Our target was a SWIM-type domain-containing protein from Halovivax.

Its sequence was: MSATSPDNLGSCGDELAVRAATEAMIVVSKAPGMFDVYSGETAIYTVDLRQGACECPDAMYRGRECKHQIRVKQALGEESIPDGVRIDPTLARRHE

The starting nanobody, numbered sequentially along its chain, was: QVQLVETGGGLVQAGGSLRLSCAASGNISSFYITGWFRQAPGKQRELVAAISSDGDTFYADSVKGRFTISRDNTKGSVYLQMNSLKPEDTAVYYCAADERSTSGGYLSYWGRGTQVTVSS

Structure prediction before any mutation:
């Protein structure tokens, strides 16, 4: 219980949203409300938006929303994509 | 409506080459992401390569240096050049593309697949 600063304002949420938008991931629809997220070359994690679940170790350990769940929401337009950072090309929208 | 069609599969000896093509019956140039996946019998489908409309690419480690994904921006067709083929490349190859032309970010359209068989 030593000197950490867990009381930072919304920075923790912003950091996760930034990682979700900037890290290399390929999102593929699997079933209604369910997506496979290809992270790196061999990792595939199923995201279930209806249950708020992800198969990744981070989601299983923390019991809260992981970057893969946020990435899926960003791809669906259900979560904002951060400004001022380089967005992963597979998430970026076509400029009109 | 939109249908993706893969062509270019077939039987080839190890060390040989094939070029796969992915075309859409609609306007594929409106897709942000197109990817190639493969699935061998009894195995999980795996990502092989992907390309964005801006030309950024992704490759699985198992194919880096041997496969090249490319896009014809005029036609919107996407190609997978497969060189130095190995028996372990044997699979049904599928192309997939995102559903939304203005807000892409996930792949939801799939082709029917084309068989690639590499004999030793």
């Amino acid at each position: 219980m030593s000197a950490t600063s867990p009381d930072n304002l919304g920075s923790c949420g912003d950091e996760l949203a930034v990682r979700a938008a900037t890290e290399a991931m390929i999102v593929v629809s699997k079933a209604p409300g369910m997506f496979d997220v290809y992270s790196g070359e061999t990792a595939i994690y199923t995201v279930d938006l209806r249950q708020g679940a992800c198969e990744c170790p981070d989601a299983m350990y923390r019991g809260r929303e992981c970057k893969h769940q946020i990435r899926v929401k960003q791809a669906l337009g259900e979560e904002s994509i951060p400004d001022g950072v380089r967005i992963d090309p597979t998430l970026a929208r076509r400029h009109e | 409506q939109v249908q993706l069609v893969e062509t270019g599969g077939g039987l080839v000896q190890a060390g040989g080459s094939l070029r796969l093509s992915c075309a859409a019956s609609g306007n594929i140039s409106s897709f942000y992401i197109t990817g190639w996946f493969r699935q061998a019998p009894g195995k999980q489908r795996e990502l092989v390569a992907a390309i964005s409309s801006d030309g950024d690419t992704f490759y699985a480690d198992s194919v880096k240096g041997r496969f090249t994904i490319s896009r014809d921006n005029t036609k919107g067709s996407v190609y997978l050049q497969m060189n130095s083929l190995k028996p372990e490349d044997t699979a049904v190859y599928y192309c997939a593309a995102d559903e939304r032309s203005t807000s892409g970010g996930y792949l939801s359209y799939w082709g029917r697949g084309t068989q690639v068989t590499v004999s030793s």

Every structure and every effect described here came from computational prediction rather than measurement.

Our first candidate carried Y59K in CDR2 and G105V in CDR3, and it was predicted to bind the target worse. The binder's Y59 had only grazed target E41, while G105 lay lightly against target V27, A75, T90 and L91. The mutant could not be placed with confidence. Valine may have been too bulky for the glycine's spot, but the lysine could also have contributed.

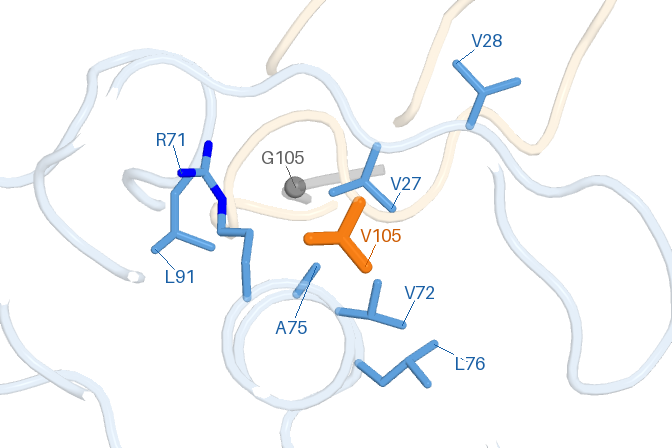
G105V, laid onto the earlier pose near target V27, A75 and L91, with the old side chain gray, the new one orange and target residues blue. Each close-up shows one of several predicted models, with close polar atoms joined by dashes; the discussion ignores those that don't recur across predictions.

Next came Y106R with L107I, both in CDR3, and the predicted binding outlook was negative. The binder's Y106 had rested against target V27, S29, F35, A75 and L76. Its neighbor L107 had packed against target I26 and V28 and made backbone hydrogen bonds to V27 and S29. No reliable pose emerged. A charge on this mostly nonpolar patch, or a branched residue disturbing the backbone pairing, could have been responsible.

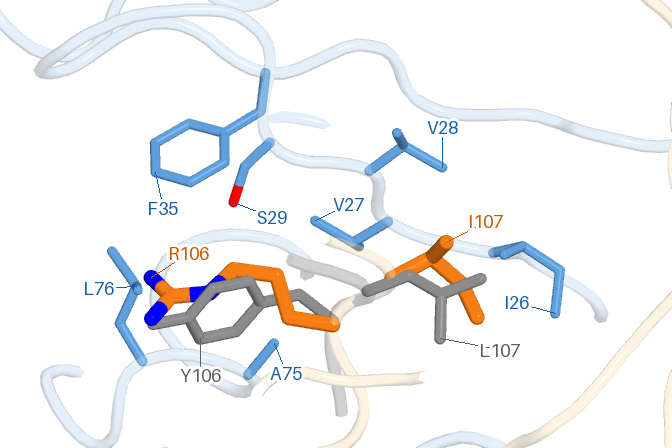
Y106R and L107I beside target I26, V27, V28, S29 and F35.

Per the model, I33V in CDR1 together with Y106M probably did not alter affinity. The binder's V33 still sat against target T90, and M106 kept target V27, F35 and L76 while giving up S29 and A75. At target E41, hydrogen bonds from binder S62 replaced a salt bridge from binder K64. Position 106 apparently did not need an aromatic ring. We stayed with the starting sequence as the working design.

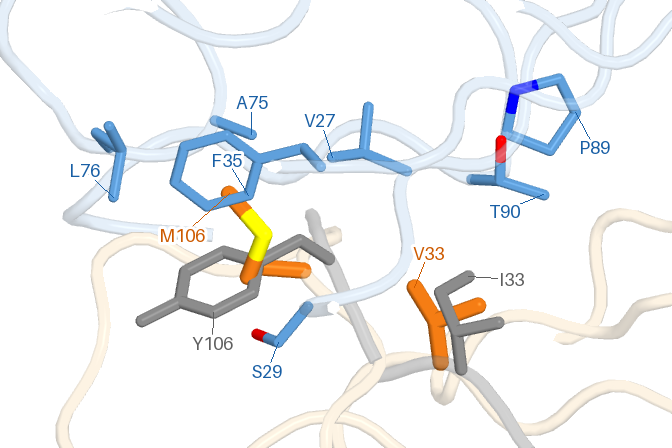
Y106M and I33V with target V27, F35, L76 and T90.

Predicted affinity after F31W and G105L stood below that of the working design. The binder's F31, in CDR1, had made no lasting contact, and G105 only light ones. With no trustworthy pose, we could not separate the two mutations, although this was the second setback involving a side chain at 105.

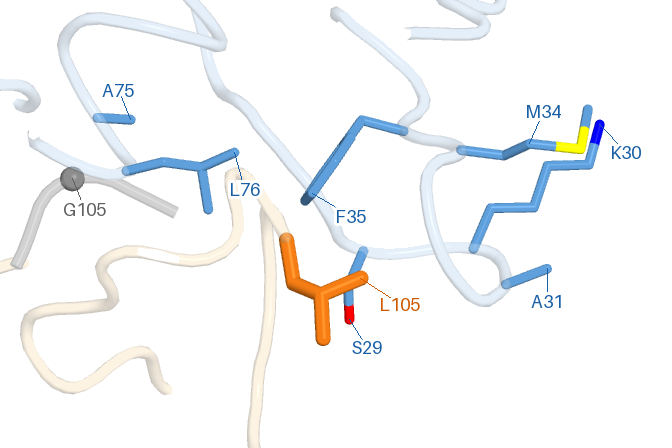
G105L, laid onto the earlier pose, with target S29, F35, A75 and L76.

The candidate with D54Y and F58R, both in CDR2, was predicted to bind better. The binder's D54 had had no steady partner, whereas Y54 lay against target R94, a pairing that suits an aromatic ring. Position 58 moved from target G40 and E41 to A24 and I26, where arginine's long aliphatic stem could pack. Binder D98 also gained a salt bridge to target R93, while the one from binder K64 to target E41 disappeared. Either mutation might have driven the gain, and both entered the working design.

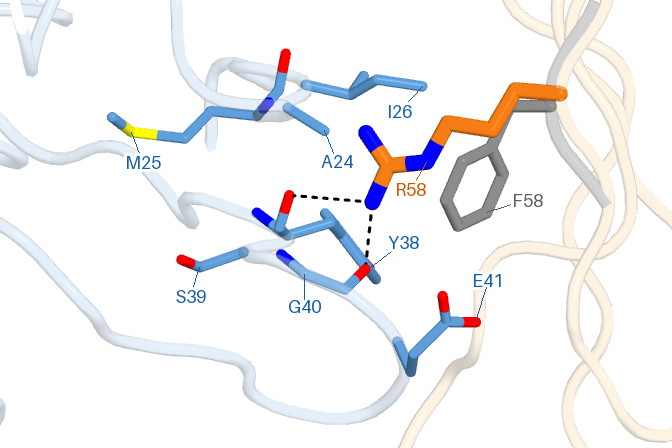
F58R among target A24, I26, G40 and E41.

For S53R alone, also in CDR2, the predicted binding outlook was neutral. The binder's serine had made no stable contact, and the arginine formed a salt bridge with target E96. But the bridge between binder D98 and target R93 was lost, so perhaps one ion pair simply replaced another. We kept serine.

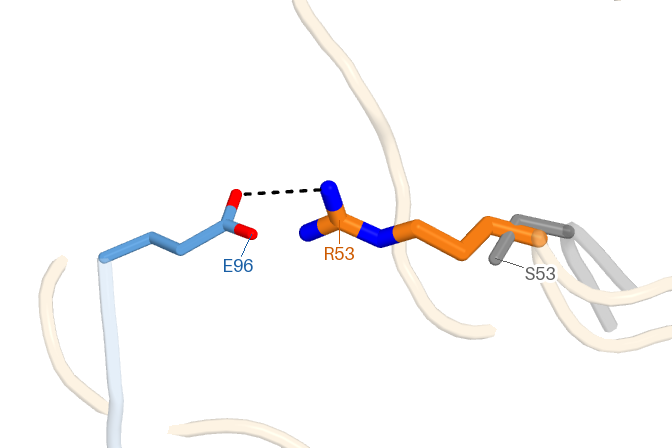
S53R and target E96.

According to the model, R58L with the CDR3 mutation D98Y probably lowered affinity. The binder's R58 had packed against target A24 and I26, and D98 had paired with target R93. The mutant had no dependable pose. Losing that salt bridge had just been tolerated, as had a nonpolar residue at 58 in the starting design, so neither offered an easy explanation.

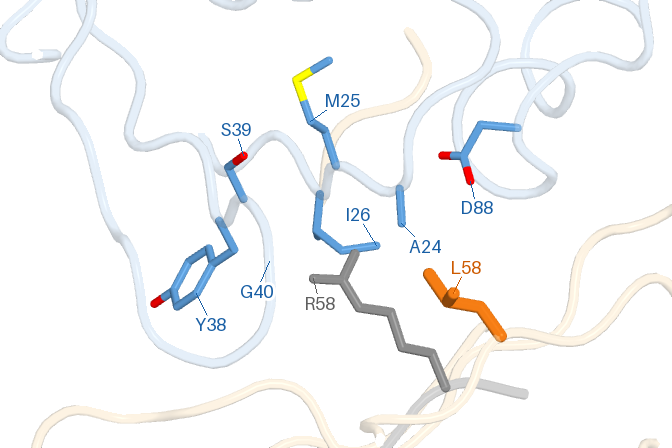
R58L near target A24, I26, Y38 and G40.

After Y59T and L107S, predicted affinity fell short of the working design's. Binder position 59 had no steady contact before or after. S107, however, only brushed target S29, having lost the leucine's packing on target I26 and V28 and its backbone hydrogen bonds. The binder shifted, and new contacts, including binder S108 against target V28, did not compensate. The contacts pointed toward the loss of leucine, though it was not tested alone.

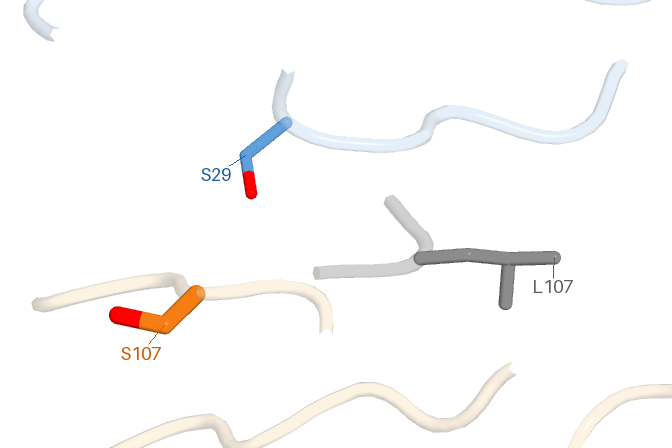
L107S beside target S29, with the old binder laid onto the new pose.

The candidate with R100Y and T102I, in CDR3, was expected to bind about equally well. Binder position 100 traded a glancing contact with target R93 for one with R94. I102 gained a backbone hydrogen bond to target R93, where threonine had had no steady partner, but binder D98 lost its salt bridge to that arginine. These looked like small exchanges, and we kept neither mutation.

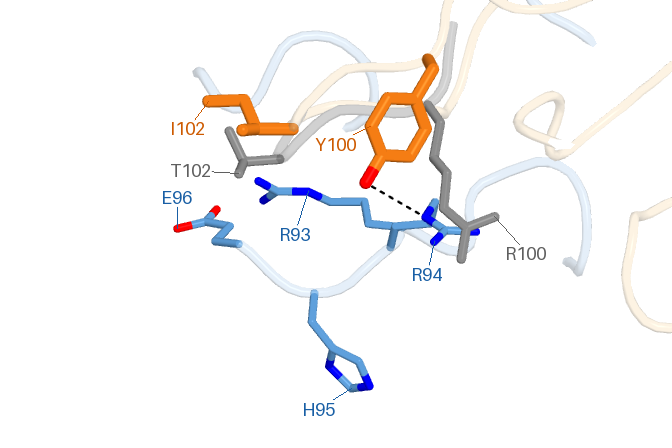
R100Y and T102I along target R93, R94, H95 and E96.

With S101W and G105W, the computed outlook for binding was negative. The binder's S101 had just reached target R93, and G105 had skimmed target V27, A75, T90 and L91. Two tryptophans added a great deal of bulk to this stretch of CDR3, and the pose became uncertain. Crowding was a reasonable guess, but we could not assign it to either one.

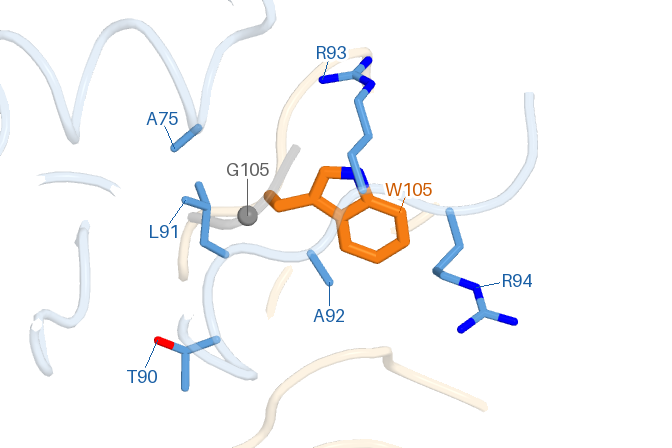
G105W near target A75, T90, L91 and A92.

The model suggested that Y54K with D56S, in CDR2, left affinity about unchanged. The binder's K54 lost the tyrosine's contact with target R94, while S56 lay against target P89 just as aspartate had. Binder Y32 and D98 both lost their contacts with target R93. Those contacts seemed dispensable in this setting, but with no gain, the working design stood.

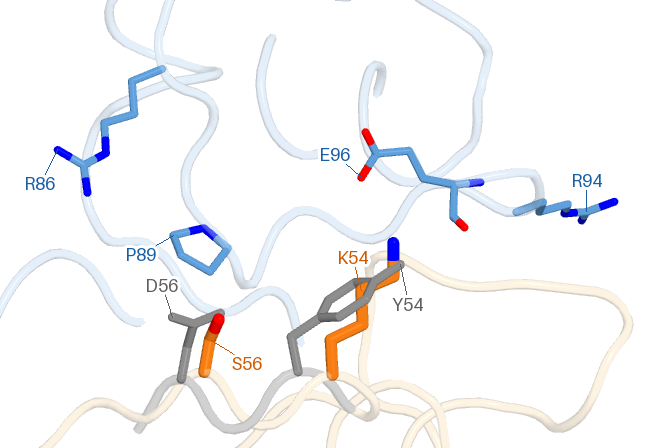
D56S and Y54K near target R86, P89, R94 and E96.

Predicted affinity after R100K stood level with that of the working design. The binder's arginine had made only a marginal contact with target R93, and lysine made no steady one. The swap preserved the charge and gave up very little, which fitted the result. We retained arginine.

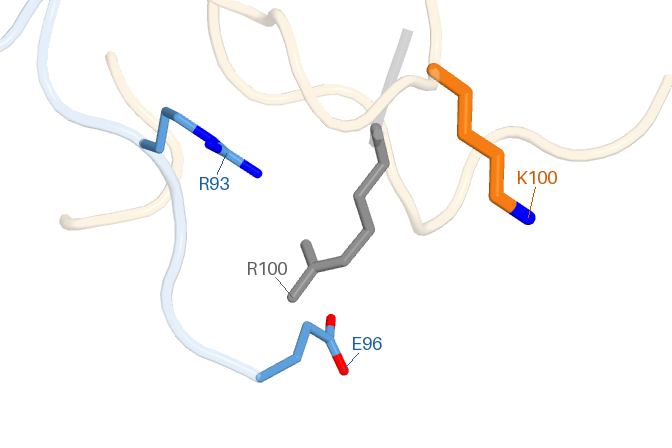
R100K with target R93 and E96.

The Y106V candidate was predicted to bind far better. The binder's tyrosine had been lying against target V27, F35, A75 and L76. Valine kept the first three and touched S29 instead of L76. Binder Y32 gained packing on target T90, although L107 lost a hydrogen bond to target S29. Because this mutation came alone, we could give it the credit. A compact nonpolar side chain may have let the loop settle more snugly than tyrosine or the longer methionine allowed. V106 joined the working design.

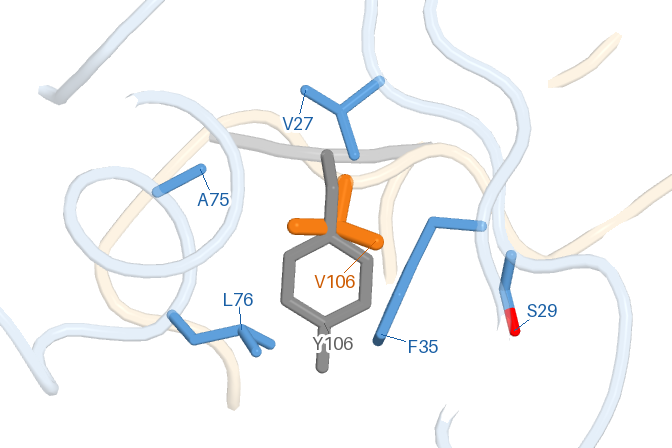
Y106V against target V27, S29, F35, A75 and L76.

For G105W on its own, the predicted binding outlook was strongly negative. The binder's glycine now made a backbone hydrogen bond with target L91. Tryptophan preserved it and added packing on target L91, A92 and R93, while binder V106 gained target V28 and binder Y32 lost target T90. These contacts did not explain so large a drop. The loop may have needed glycine's small size or backbone freedom, which would also fit the earlier valine and leucine candidates.

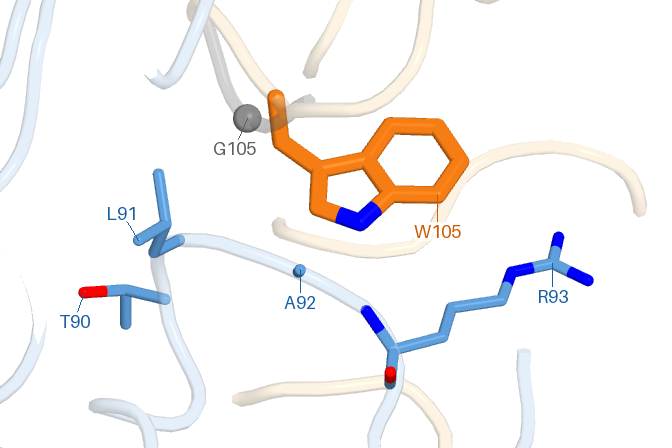
G105W beside target T90, L91, A92 and R93.

Per the model, F31Y with Y32N, in CDR1, probably weakened binding. Binder position 31 stayed out of steady contact. Y32 had hydrogen-bonded to the backbone of target P89 and A92 and packed against T90, A92 and R93, and asparagine kept none of this. Binder I33 also lost target T90, and framework F37 lost target V28, despite new packing elsewhere. The shorter side chain at 32 was a plausible cause, though the two mutations were not separated.

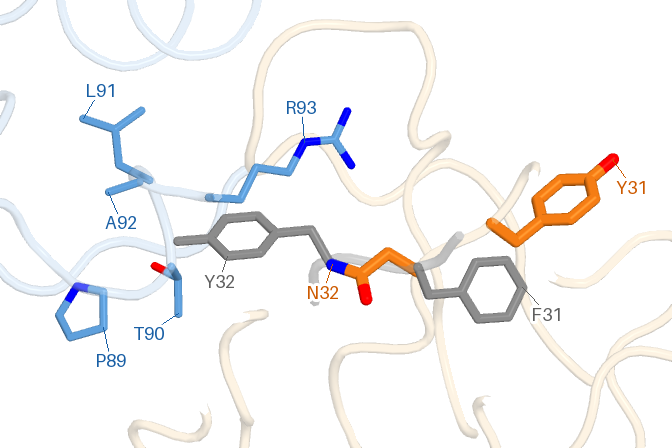
Y32N and F31Y near target P89, T90, A92 and R93.

Predicted affinity after S53R and G104P stood above that of the working design. This time the binder's R53 found no steady partner. In CDR3, G104 had made a backbone hydrogen bond with target A75, and proline instead packed against target A92. Proline restricts the backbone and may have steadied the loop. S53R had been neutral earlier, but in a different background, so the proline's role remained an inference. Both mutations were carried forward.

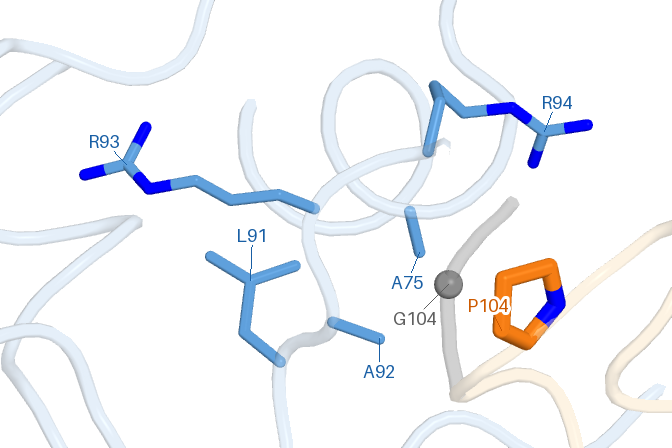
G104P among target A75, L91, A92 and R93.

The candidate with S52T and P104Y was predicted to bind worse. In CDR2, the binder's T52 packed against target P89, which serine had only grazed. Y104 lay against target A75 and G77 in place of the proline's contact with A92. Both new residues found partners, so the contacts gave no clear reason for the decline. Losing proline's rigidity was one possibility.

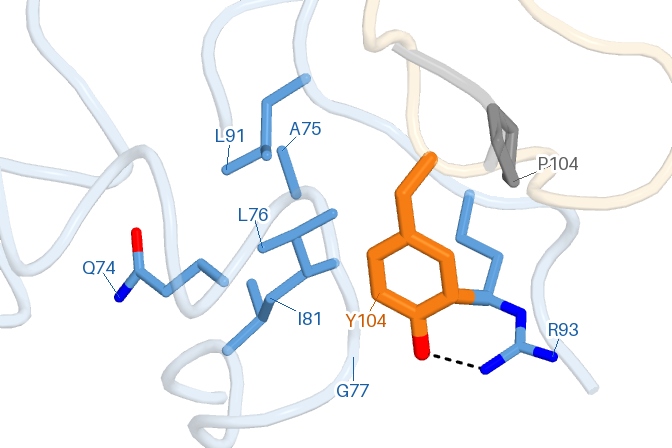
P104Y near target A75, L76, G77 and L91.

For E99D with T102I, in CDR3, the predicted outlook was neutral. Neither acidic residue at binder position 99 held a steady contact. The binder's T102 had made a backbone hydrogen bond to target R94, and isoleucine lost it at no apparent cost. The working design stayed as it was.

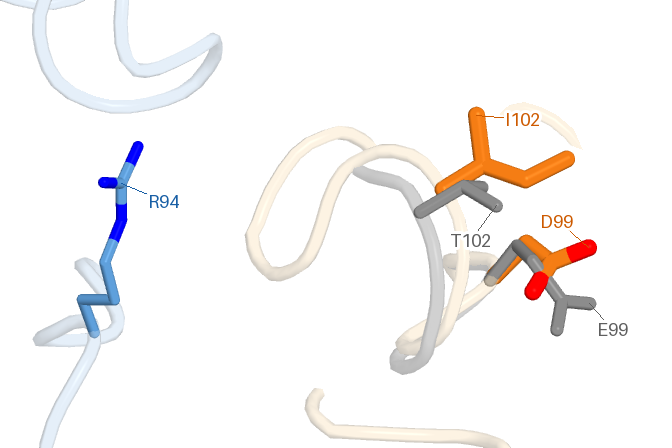
T102I and E99D with target R94.

By the model's estimate, F31Y with S103G lowered affinity. Binder position 31 again had no stable partner. In CDR3, S103 had lightly touched target L76 and R94, and glycine retained only the brush with R94. Binder R58 gained packing on target I26, but framework R45 lost its hydrogen bond to target Y38. Glycine may have loosened the loop, although F31Y had now appeared in two candidates predicted to be weaker and could not be excused.

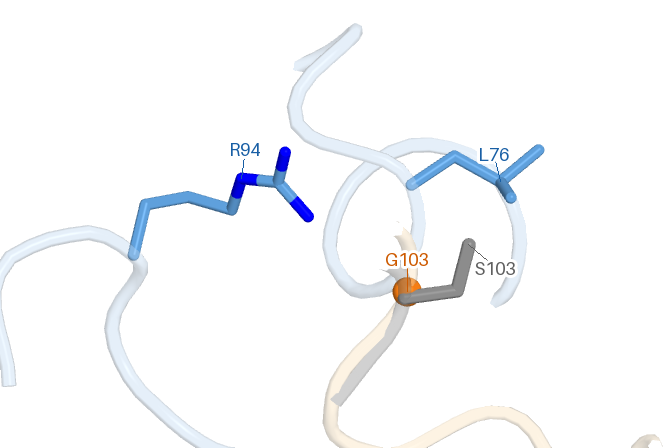
S103G near target L76 and R94.

The best design overall was therefore the one carrying S53R, D54Y, F58R, G104P and Y106V. It was predicted to bind far better than the starting nanobody, with a confidently modelled interface.

Its sequence was: QVQLVETGGGLVQAGGSLRLSCAASGNISSFYITGWFRQAPGKQRELVAAISRYGDTRYADSVKGRFTISRDNTKGSVYLQMNSLKPEDTAVYYCAADERSTSPGVLSYWGRGTQVTVSS

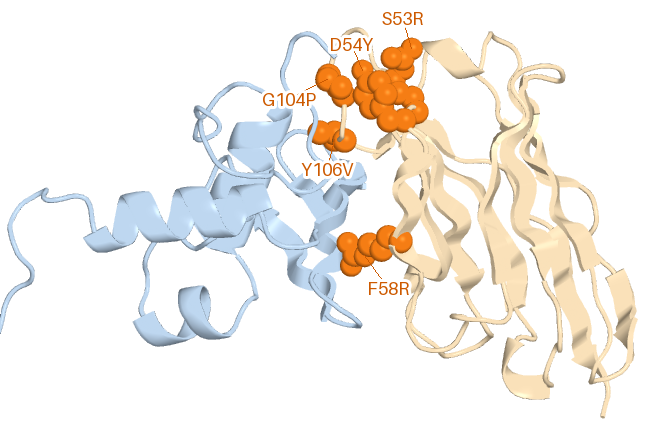
The whole final complex, with the target pale blue, the binder pale orange and the side chains that differ from the start shown as orange spheres.

So what did this target want from a binder? Above all, the predictions favored nonpolar cover for its strand around I26, V27 and V28, with backbone hydrogen bonds along the edge. The binder's L107 supplied both, and a compact valine at 106, against target V27, F35 and A75, gave the clearest single gain. The framework helped too, with binder F37 and W110 on target V28, and binder F37 and R45 on target Y38.

On the target's loop from P89 to E96, the predictions favored tyrosine at binder position 32, able both to pack and to hydrogen-bond to the backbone, beside an aliphatic residue at 33 on target T90. They favored keeping glycine at binder position 105. With less certainty, because these arrived in paired mutations, they also favored proline at 104 against target A92, tyrosine at 54 by target E96, and arginine at 58 by target A24 and G40.

The clearest thing to avoid was bulk at binder position 105, even when it added contacts. Candidates that put a charge at 106, replaced L107, shortened Y32 or altered F31 also fared worse in the predictions, always alongside a second mutation. Salt bridges around the rim came and went with little predicted effect. The predictions favored close nonpolar fit and a well-seated CDR3 over simply adding contacts.